A binder for this site must solve a mixed chemical problem. The target, a HicB-like antitoxin domain from Desulfovibrionaceae, presents a helix and neighbouring loops where acidic side chains and exposed backbone sit beside leucine, methionine and aromatic rings. Covering the greasy parts means also finding partners for the polar groups, or leaving them room for water.

Target sequence: MRYPLLVSKDAGSSYGGILPDFPGCYPMGETLDELLDNVQDAVETWMLGEDPEIFPQPSRLEDVQRLEEADGKVLLLVEVNPDFLDSTPQRINITVPRYALGLIDKAAKASGSTRSAYLVSSALERVQPRG

Starting 70-residue binder: QDEYDKRPNDRGLSLEDFEEFARDLLKEDGLKNKTFSEVRFEYLEKKGHPYTPPLKFAKAMEEIFERIRA

Co-folded model of the target and the binder:
């Protein structure tokens, strides 16, 4: 879904964002591209520990444009994917080299995981490195 | 716990400081009936930090919150 984002540039080079539909959600980046890349992460943070039912619907651009907080800011539409709220499994088919599949299965067994669980956790670790 | 790696522009926030804040709230009964989101917002407001922390850092904050509240 697409949400209004208010963008401003701080003195000294940082870009700050305001998502009016997510009160207190302020993504940031050193570049505009980084700010935009961080919007999803900031929304996911905003939802931590909350009931998925509170996930807001997008405001109209016209309504956001009239807000006082919009003064002097650039108004953009950004994609926010609510799929992180849904843990429903999806069945997919993939093609894996035979030798790589053998290594994957060995590693999954060693960690006490299924093939699928190991693949998902390993891929997500690259997307969001765990501590 | 693993040490959290700081992201660029993640100004003045630490998990140790957050834990101290949350424990002080518990002493004043301020943690009762509050969600993690509410406590996180109060902490960020008190620290004067306008920006949403990175998800990895925020998840570590949530783990601390749940441990203290338990």
């Amino acid at each position: 879904m697409r949400y209004p984002l208010l963008v401003s540039k701080d003195a000294g080079s940082s870009y700050g964002g305001i998502l009016p539909d997510f009160p207190g959600c302020y993504p940031m980046g050193e570049t505009l591209d980084e700010l935009l890349d961080n919007v999803q992460d900031a929304v996911e943070t905003w939802m931590l520990g909350e009931d998925p039912e509170i996930f807001p619907q997008p405001s109209r651009l016209e309504d956001v444009q009239r807000l006082e907080e919009a003064d002097g800011k650039v108004l953009l539409l950004v994609e926010v994917n609510p799929d992180f709220l849904d843990s429903t499994p999806q069945r997919i088919n993939i093609t894996v080299p035979r030798y790589a599949l053998g290594l994957i299965d060995k590693a999954a067994k060693a960690s006490g995981s299924t093939r699928s669980a190991y693949l998902v956790s390993s891929a997500l670790e690259r997307v969001q490195p765990r501590g | 716990q693993d040490e959290y790696d700081k992201r660029p522009n993640d100004r003045g926030l630490s998990l140790e400081d957050f834990e101290e804040f949350a424990r002080d709230l518990l002493k004043e009964d301020g943690l009762k009936n509050k969600t993690f989101s509410e406590v996180r917002f109060e902490y960020l407001e008190k620290k004067g930090h306008p920006y949403t922390p990175p998800l990895k850092f925020a998840k570590a904050m949530e783990e601390i919150f749940e441990r203290i509240r338990a």

The binder meets this surface mainly with its second and third helices and the loop between them. All structures and outcomes here are computed predictions of the interface, not measurements. Each step edits the template, meaning the best binder so far, and is compared with it.

The first step is Phe41Tyr, and the predicted change in binding is a large decrease. In the template, this ring on the second helix rests against the target's Gly24 and Trp46. The variant cannot be placed reliably, so its contacts are unknown. The added hydroxyl may lack room or a hydrogen-bonding partner.

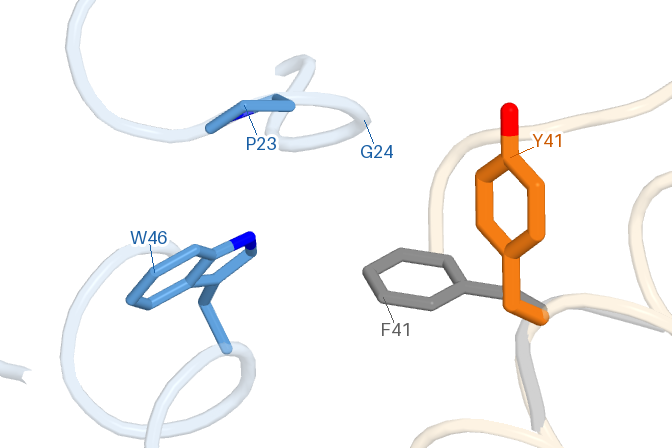
Phe41Tyr laid onto the template's pose near target Pro23, Gly24 and Trp46, with the old side chain gray, the new one orange and target residues blue. Only one of the repeated predictions is pictured each time, with dashes for its possible hydrogen bonds; the text counts only contacts that most of the models share.

The Leu55Arg/Lys59Arg variant is predicted to engage the target far less strongly than the template does. On the third helix, Leu55 lies against the target's Glu44, Thr45 and Leu48, and Lys59 also touches Leu48. Arginine might seem suited to an acidic neighbourhood, but no dependable arrangement emerges. Losing leucine's nonpolar cover could be responsible, though the edits cannot be separated.

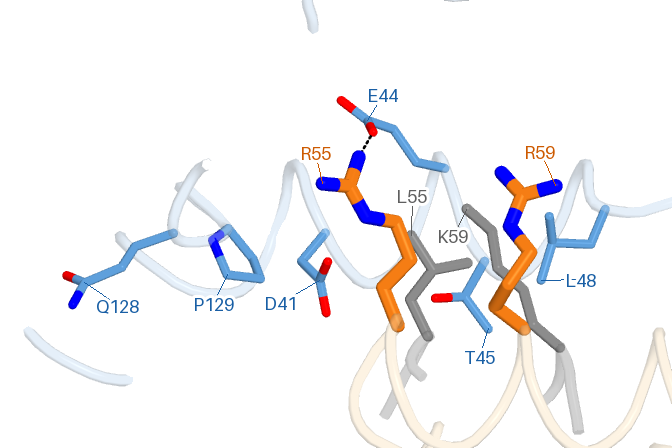
Leu55Arg/Lys59Arg beside target Asp41, Glu44, Thr45 and Leu48.

Carrying Ser37His, the binder is expected to be weaker than the template. Serine, on the second helix, touches only the target's Glu50. Histidine keeps that contact, leans on target Trp46 and hydrogen-bonds to its backbone, while the binder's Tyr51 loses touch with target Gly16. A local gain may thus be paid for elsewhere.

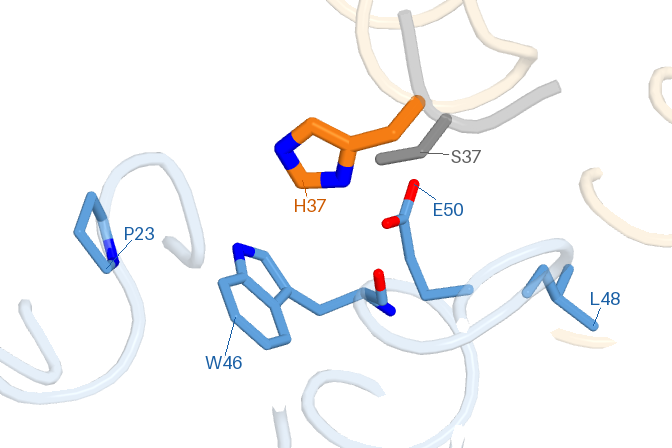
Ser37His beside target Trp46 and Glu50.

After Ser37Tyr/Thr52His, the modelled interface is plausibly much less stable. Thr52, in the connecting loop, hydrogen-bonds to the backbone of target Tyr26 and nestles against target Ala42 and Thr45. A ring may fit poorly in that space, but the variant's placement is uncertain and the tyrosine at 37 could also contribute.

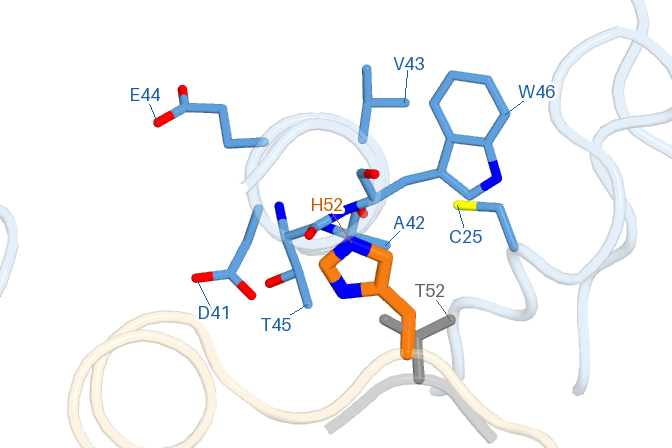
Thr52His laid onto the template's pose near target Cys25, Ala42, Thr45 and Trp46.

With Thr35Ser/Phe36Val/Glu62Phe, predicted binding deteriorates sharply. All the original residues hold one stretch of the target: Thr35 hydrogen-bonds to its Glu50, Phe36 covers its Leu48, and Glu62 hydrogen-bonds to its Gly49 backbone. The variant has no trustworthy docked structure, perhaps because the edits disturb this whole stretch at once.

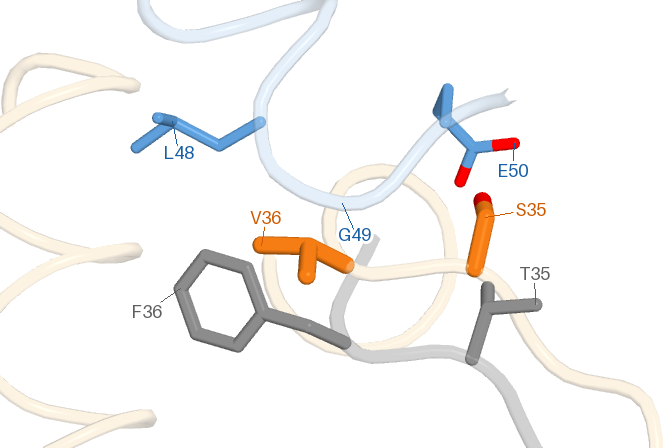
Phe36Val and Thr35Ser laid onto the template's pose near target Leu48, Gly49 and Glu50.

For Pro8Gln/Glu62Leu, the computed change in binding is a steep drop. Pro8, in an early loop, only grazes the target's Glu30, and glutamine would make that loop more flexible. Leucine at 62, on the third helix, cannot form a side-chain hydrogen bond to target Gly49. The model leaves the complex unresolved.

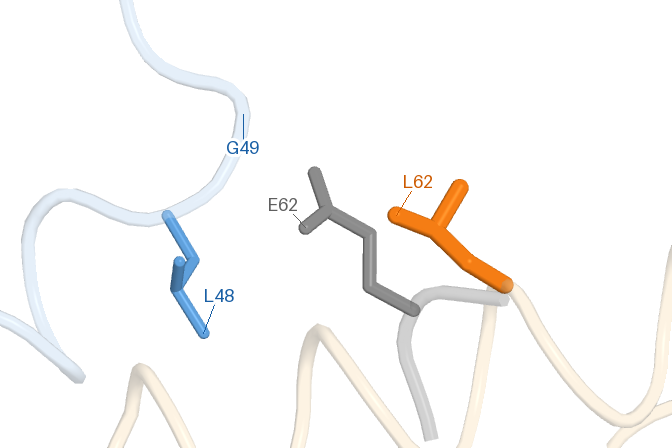
Glu62Leu, from Pro8Gln/Glu62Leu, laid onto the template's pose near target Leu48 and Gly49.

The Glu62Leu variant is predicted to hold the target far less tightly than the template does. Here too no convincing complex forms, so this edit alone could account for the previous result. A branched aliphatic side chain appears to offer nothing that replaces glutamate's contact with the backbone of target Gly49.

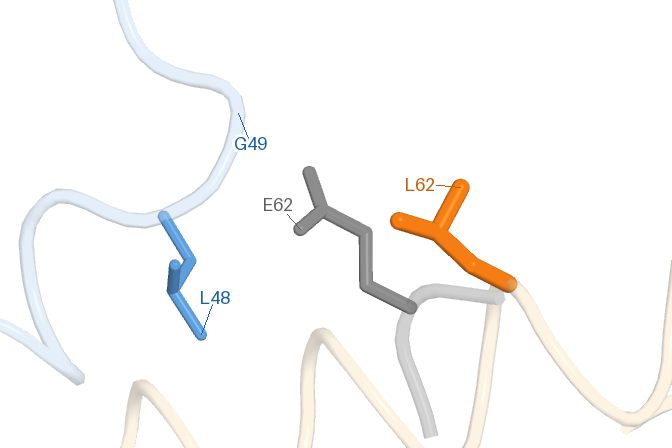
Glu62Leu laid onto the template's pose near target Leu48 and Gly49.

Carrying Leu55Ile/Glu62Leu, the binder is expected to be much weaker. Isoleucine moves the side-chain branch closer to the backbone, reshaping the residue that faces target Glu44, Thr45 and Leu48. The variant's position is again undetermined. Because Glu62Leu does as much alone, this says little about isoleucine, and the starting design remains the template.

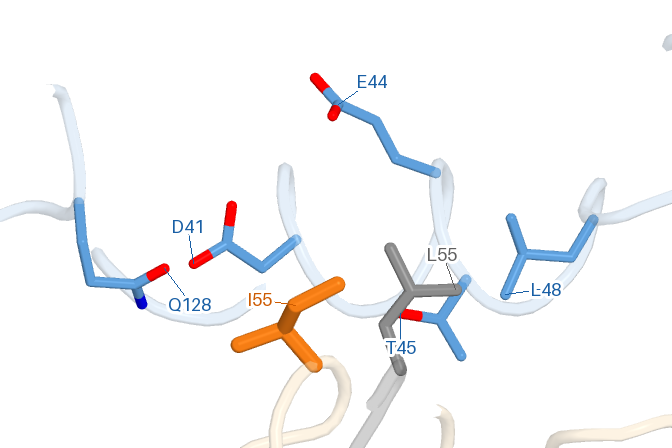
Leu55Ile beside target Asp41, Glu44, Thr45 and Leu48.

After Ser37Arg, the predicted interface is plausibly more stable. Where serine merely touches the target's Glu50, arginine forms a salt bridge with it, lies against target Trp46 and hydrogen-bonds to that residue's backbone. Histidine makes the same Trp46 contacts without benefit, so arginine's advantage probably lies in its positive charge and flexible reach. This variant becomes the template.

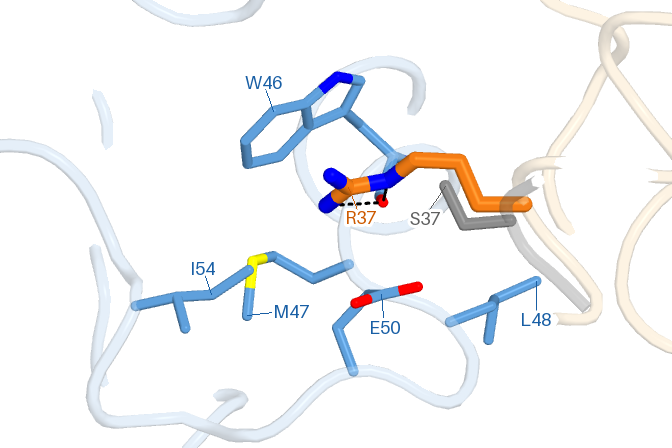
Ser37Arg beside target Trp46 and Glu50.

With Leu26Lys/Phe41Leu/Glu62Tyr, computed binding improves on the template. The binder's position 26, on the first helix, has no lasting target contact either way. Leu41 keeps the contact with target Gly24, and Tyr62 trades the hydrogen bond to target Gly49 for resting against it. Meanwhile the binder's Leu55 lies against target Asp41, giving up its backbone hydrogen bond there and its contact with target Leu48.

Glycine leaves the backbone exposed, which may suit a flat ring with a polar tip. The hydrogen bond at 62 is evidently dispensable in this setting, although no single edit can be credited. All three are carried forward.

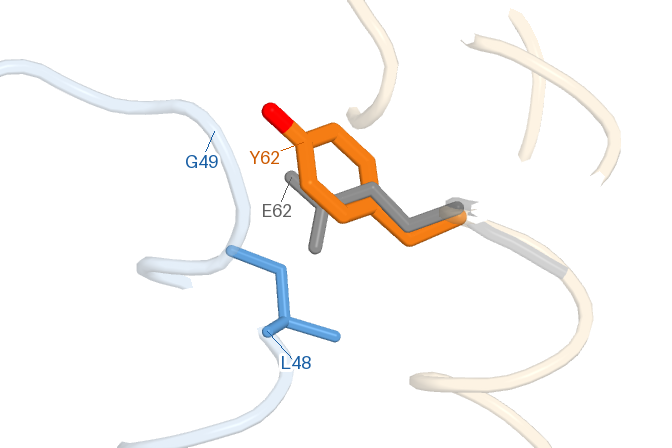
Glu62Tyr beside target Leu48 and Gly49.

For Glu20Asp, the predicted change in binding is essentially none. Neither residue at this first-helix position makes a persistent contact with the target. Shortening a side chain away from the interface while keeping its charge apparently matters little, and the template retains Glu20.

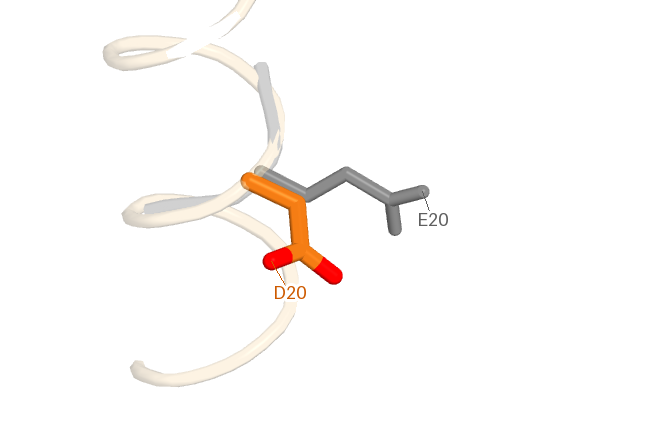
Glu20Asp, with no target residue close enough to be drawn.

The Pro53Leu/Leu55Ile variant is modelled as engaging the target much less strongly than the template does. Position 53 still only brushes target Thr45, and isoleucine meets target Asp41, Glu44 and Thr45 just as leucine does. The contacts do not explain the loss. Proline may help shape the connecting loop, or isoleucine may sit less comfortably in the helix.

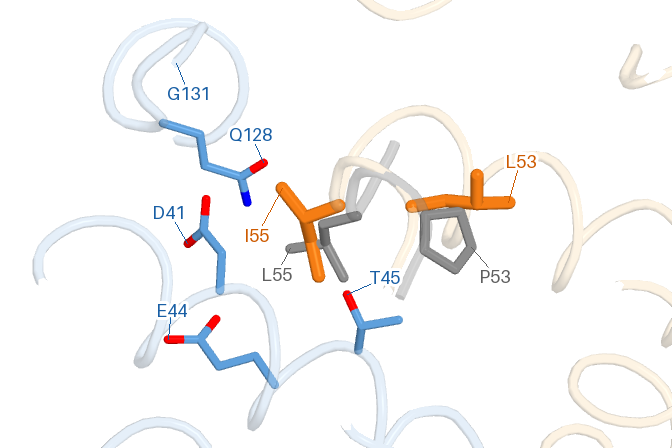
Leu55Ile and Pro53Leu near target Asp41, Glu44 and Thr45.

Carrying Phe36Ile/Thr52Ile, the binder is predicted to be far weaker. Ile36 only skims the target's Leu48, which phenylalanine covers. Ile52 touches more of the target, including Cys25 and Trp46, and keeps the backbone-to-backbone bond with target Tyr26, but loses the hydrogen bond from threonine's hydroxyl. The binder also shifts. Extra nonpolar contact does not seem to repay these combined changes.

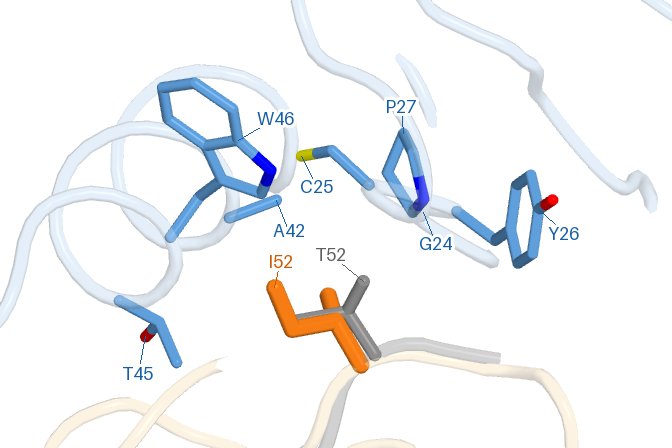
Thr52Ile among target Cys25, Tyr26, Ala42, Thr45 and Trp46.

After Thr52Trp/Pro53Asn, the computed interface is plausibly far less stable. Tryptophan lies against the target's Pro27, Asn38 and Ala42, and the hydrogen bonds to target Tyr26 disappear. Asn53, like proline, scarcely reaches target Thr45. As the binder moves, Arg37 loses its bond to target Trp46 and Leu41 leaves target Gly24. The bulky indole may force this displacement, though losing proline could contribute.

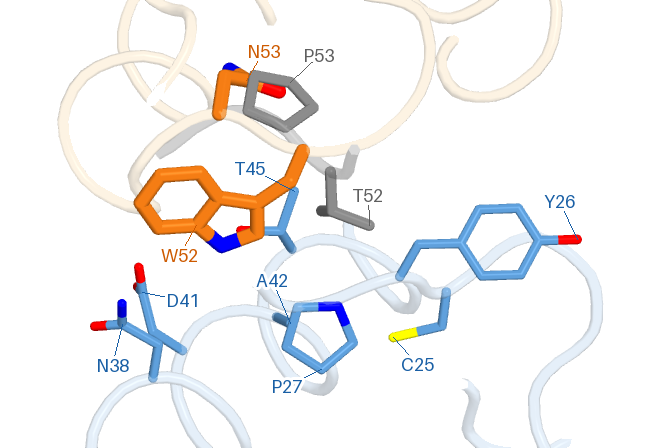
Thr52Trp/Pro53Asn near target Tyr26, Pro27, Asn38, Ala42 and Thr45.

With Pro8Arg/Arg37Tyr/Tyr62Gln, expected binding falls steeply. Arg8 makes no lasting contact. Tyr37 still touches target Trp46, but leaves target Glu50 and hydrogen-bonds to the backbone of target Pro23 instead. Gln62 meets target Leu48 in place of Gly49, and the binder shifts, drawing Leu41 off target Gly24. The result is consistent with a need for arginine at 37, without isolating it.

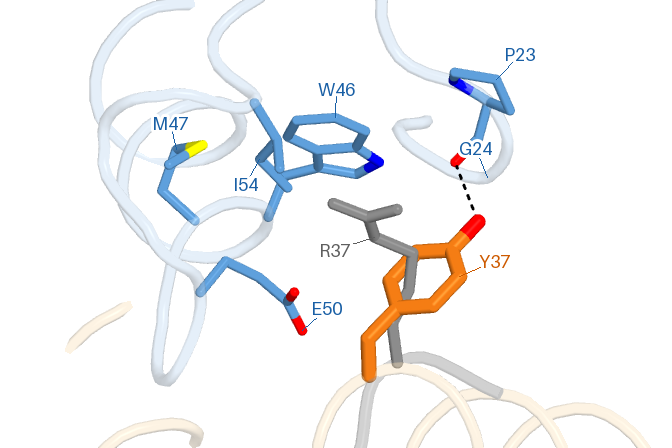
Arg37Tyr near target Pro23, Trp46 and Glu50.

For Arg40His/Lys56Leu/Tyr62His, the modelled change in binding is a large decrease. In the template, Arg40 lies on the target's Thr45, Lys56 on its terminal Gly131 and Tyr62 on its Gly49. The variant cannot be docked with confidence. Removing positive charge opposite an acidic surface may hurt, as may the smaller ring at 62.

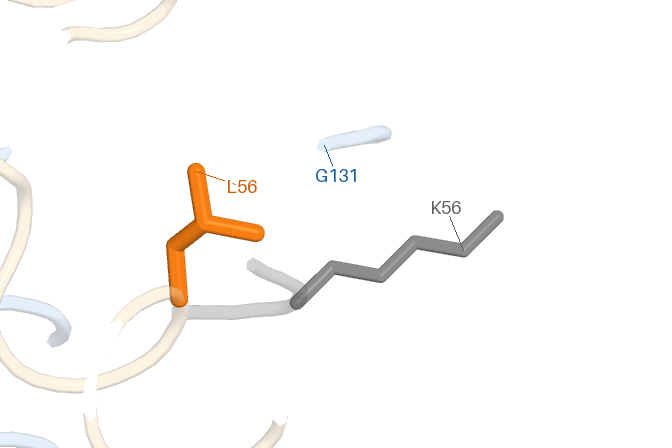
Lys56Leu laid onto the template's pose near target Gly131.

The Glu3Asn/Pro54Ser variant is predicted to engage the target more strongly than the template does. Position 3 stays clear of the target, while position 54 exchanges a faint contact with target Gly131 for an equally faint one with Thr45. The contacts offer no clear explanation. Less negative charge could help, or serine could ease the entry into the third helix. Both edits join the template.

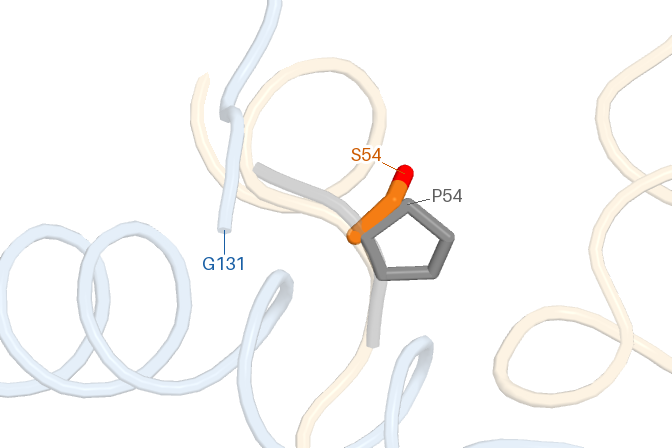
Pro54Ser near target Gly131.

Carrying Asn9Ser/Ala58Met, the binder is expected to be much weaker. Ser9 keeps the contact with target Met28, and Met58, on the third helix, keeps that with target Thr45. However, the binder's Arg40 leaves Thr45 for target Trp46, gaining a backbone hydrogen bond, and its Tyr51 now touches target Gly16. Methionine may crowd a space sized for alanine, although the serine cannot be ruled out. The template stands.

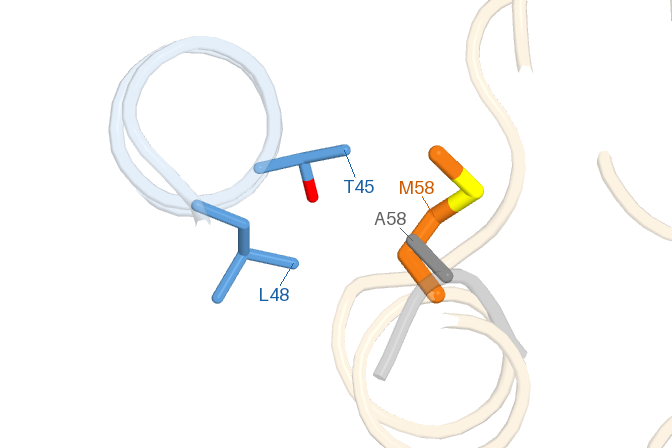
Ala58Met beside target Thr45 and Leu48.

The best design overall is Glu3Asn/Leu26Lys/Ser37Arg/Phe41Leu/Pro54Ser/Glu62Tyr. It has a confidently modelled interface and is predicted to bind far better than the starting binder.

Final binder sequence: QDNYDKRPNDRGLSLEDFEEFARDLKKEDGLKNKTFREVRLEYLEKKGHPYTPSLKFAKAMYEIFERIRA

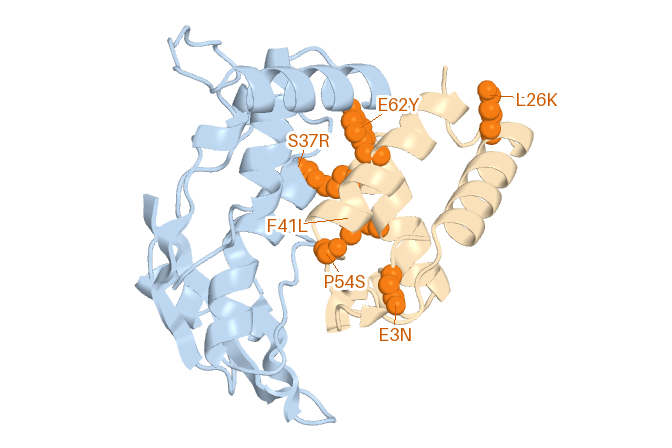
The whole final complex, with the target pale blue, the binder pale orange and side chains that differ from the start shown as orange spheres.

For this target, the predictions favor a close fit around its Thr45, which is surrounded by the binder's Arg40, Thr52, Leu55 and Ala58. Position 52 appears to need a small side chain that can hydrogen-bond to the target's Tyr26 backbone, with leucine at 55 and little bulk at 58, although this evidence comes from combined edits. The clearest isolated gain is arginine at 37, long and positive enough to reach both target Trp46 and Glu50.

Around that centre, the favored design places nonpolar leucine at 41 against target Gly24, Phe36 and Lys59 against target Leu48, and a tyrosine ring at 62 against target Gly49. Its Pro8, Asn9 and Tyr51 cover target Met28, with Tyr51 also hydrogen-bonding to target Asp10.

The predictions argue against tyrosine at 41, histidine at 37 and leucine at 62, each unfavorable alone, and less directly against enlarging Thr52 or Ala58 or replacing Phe36, Pro53 or Leu55. They favor matching size and polarity to each spot, since several variants gain contacts and still lose predicted affinity.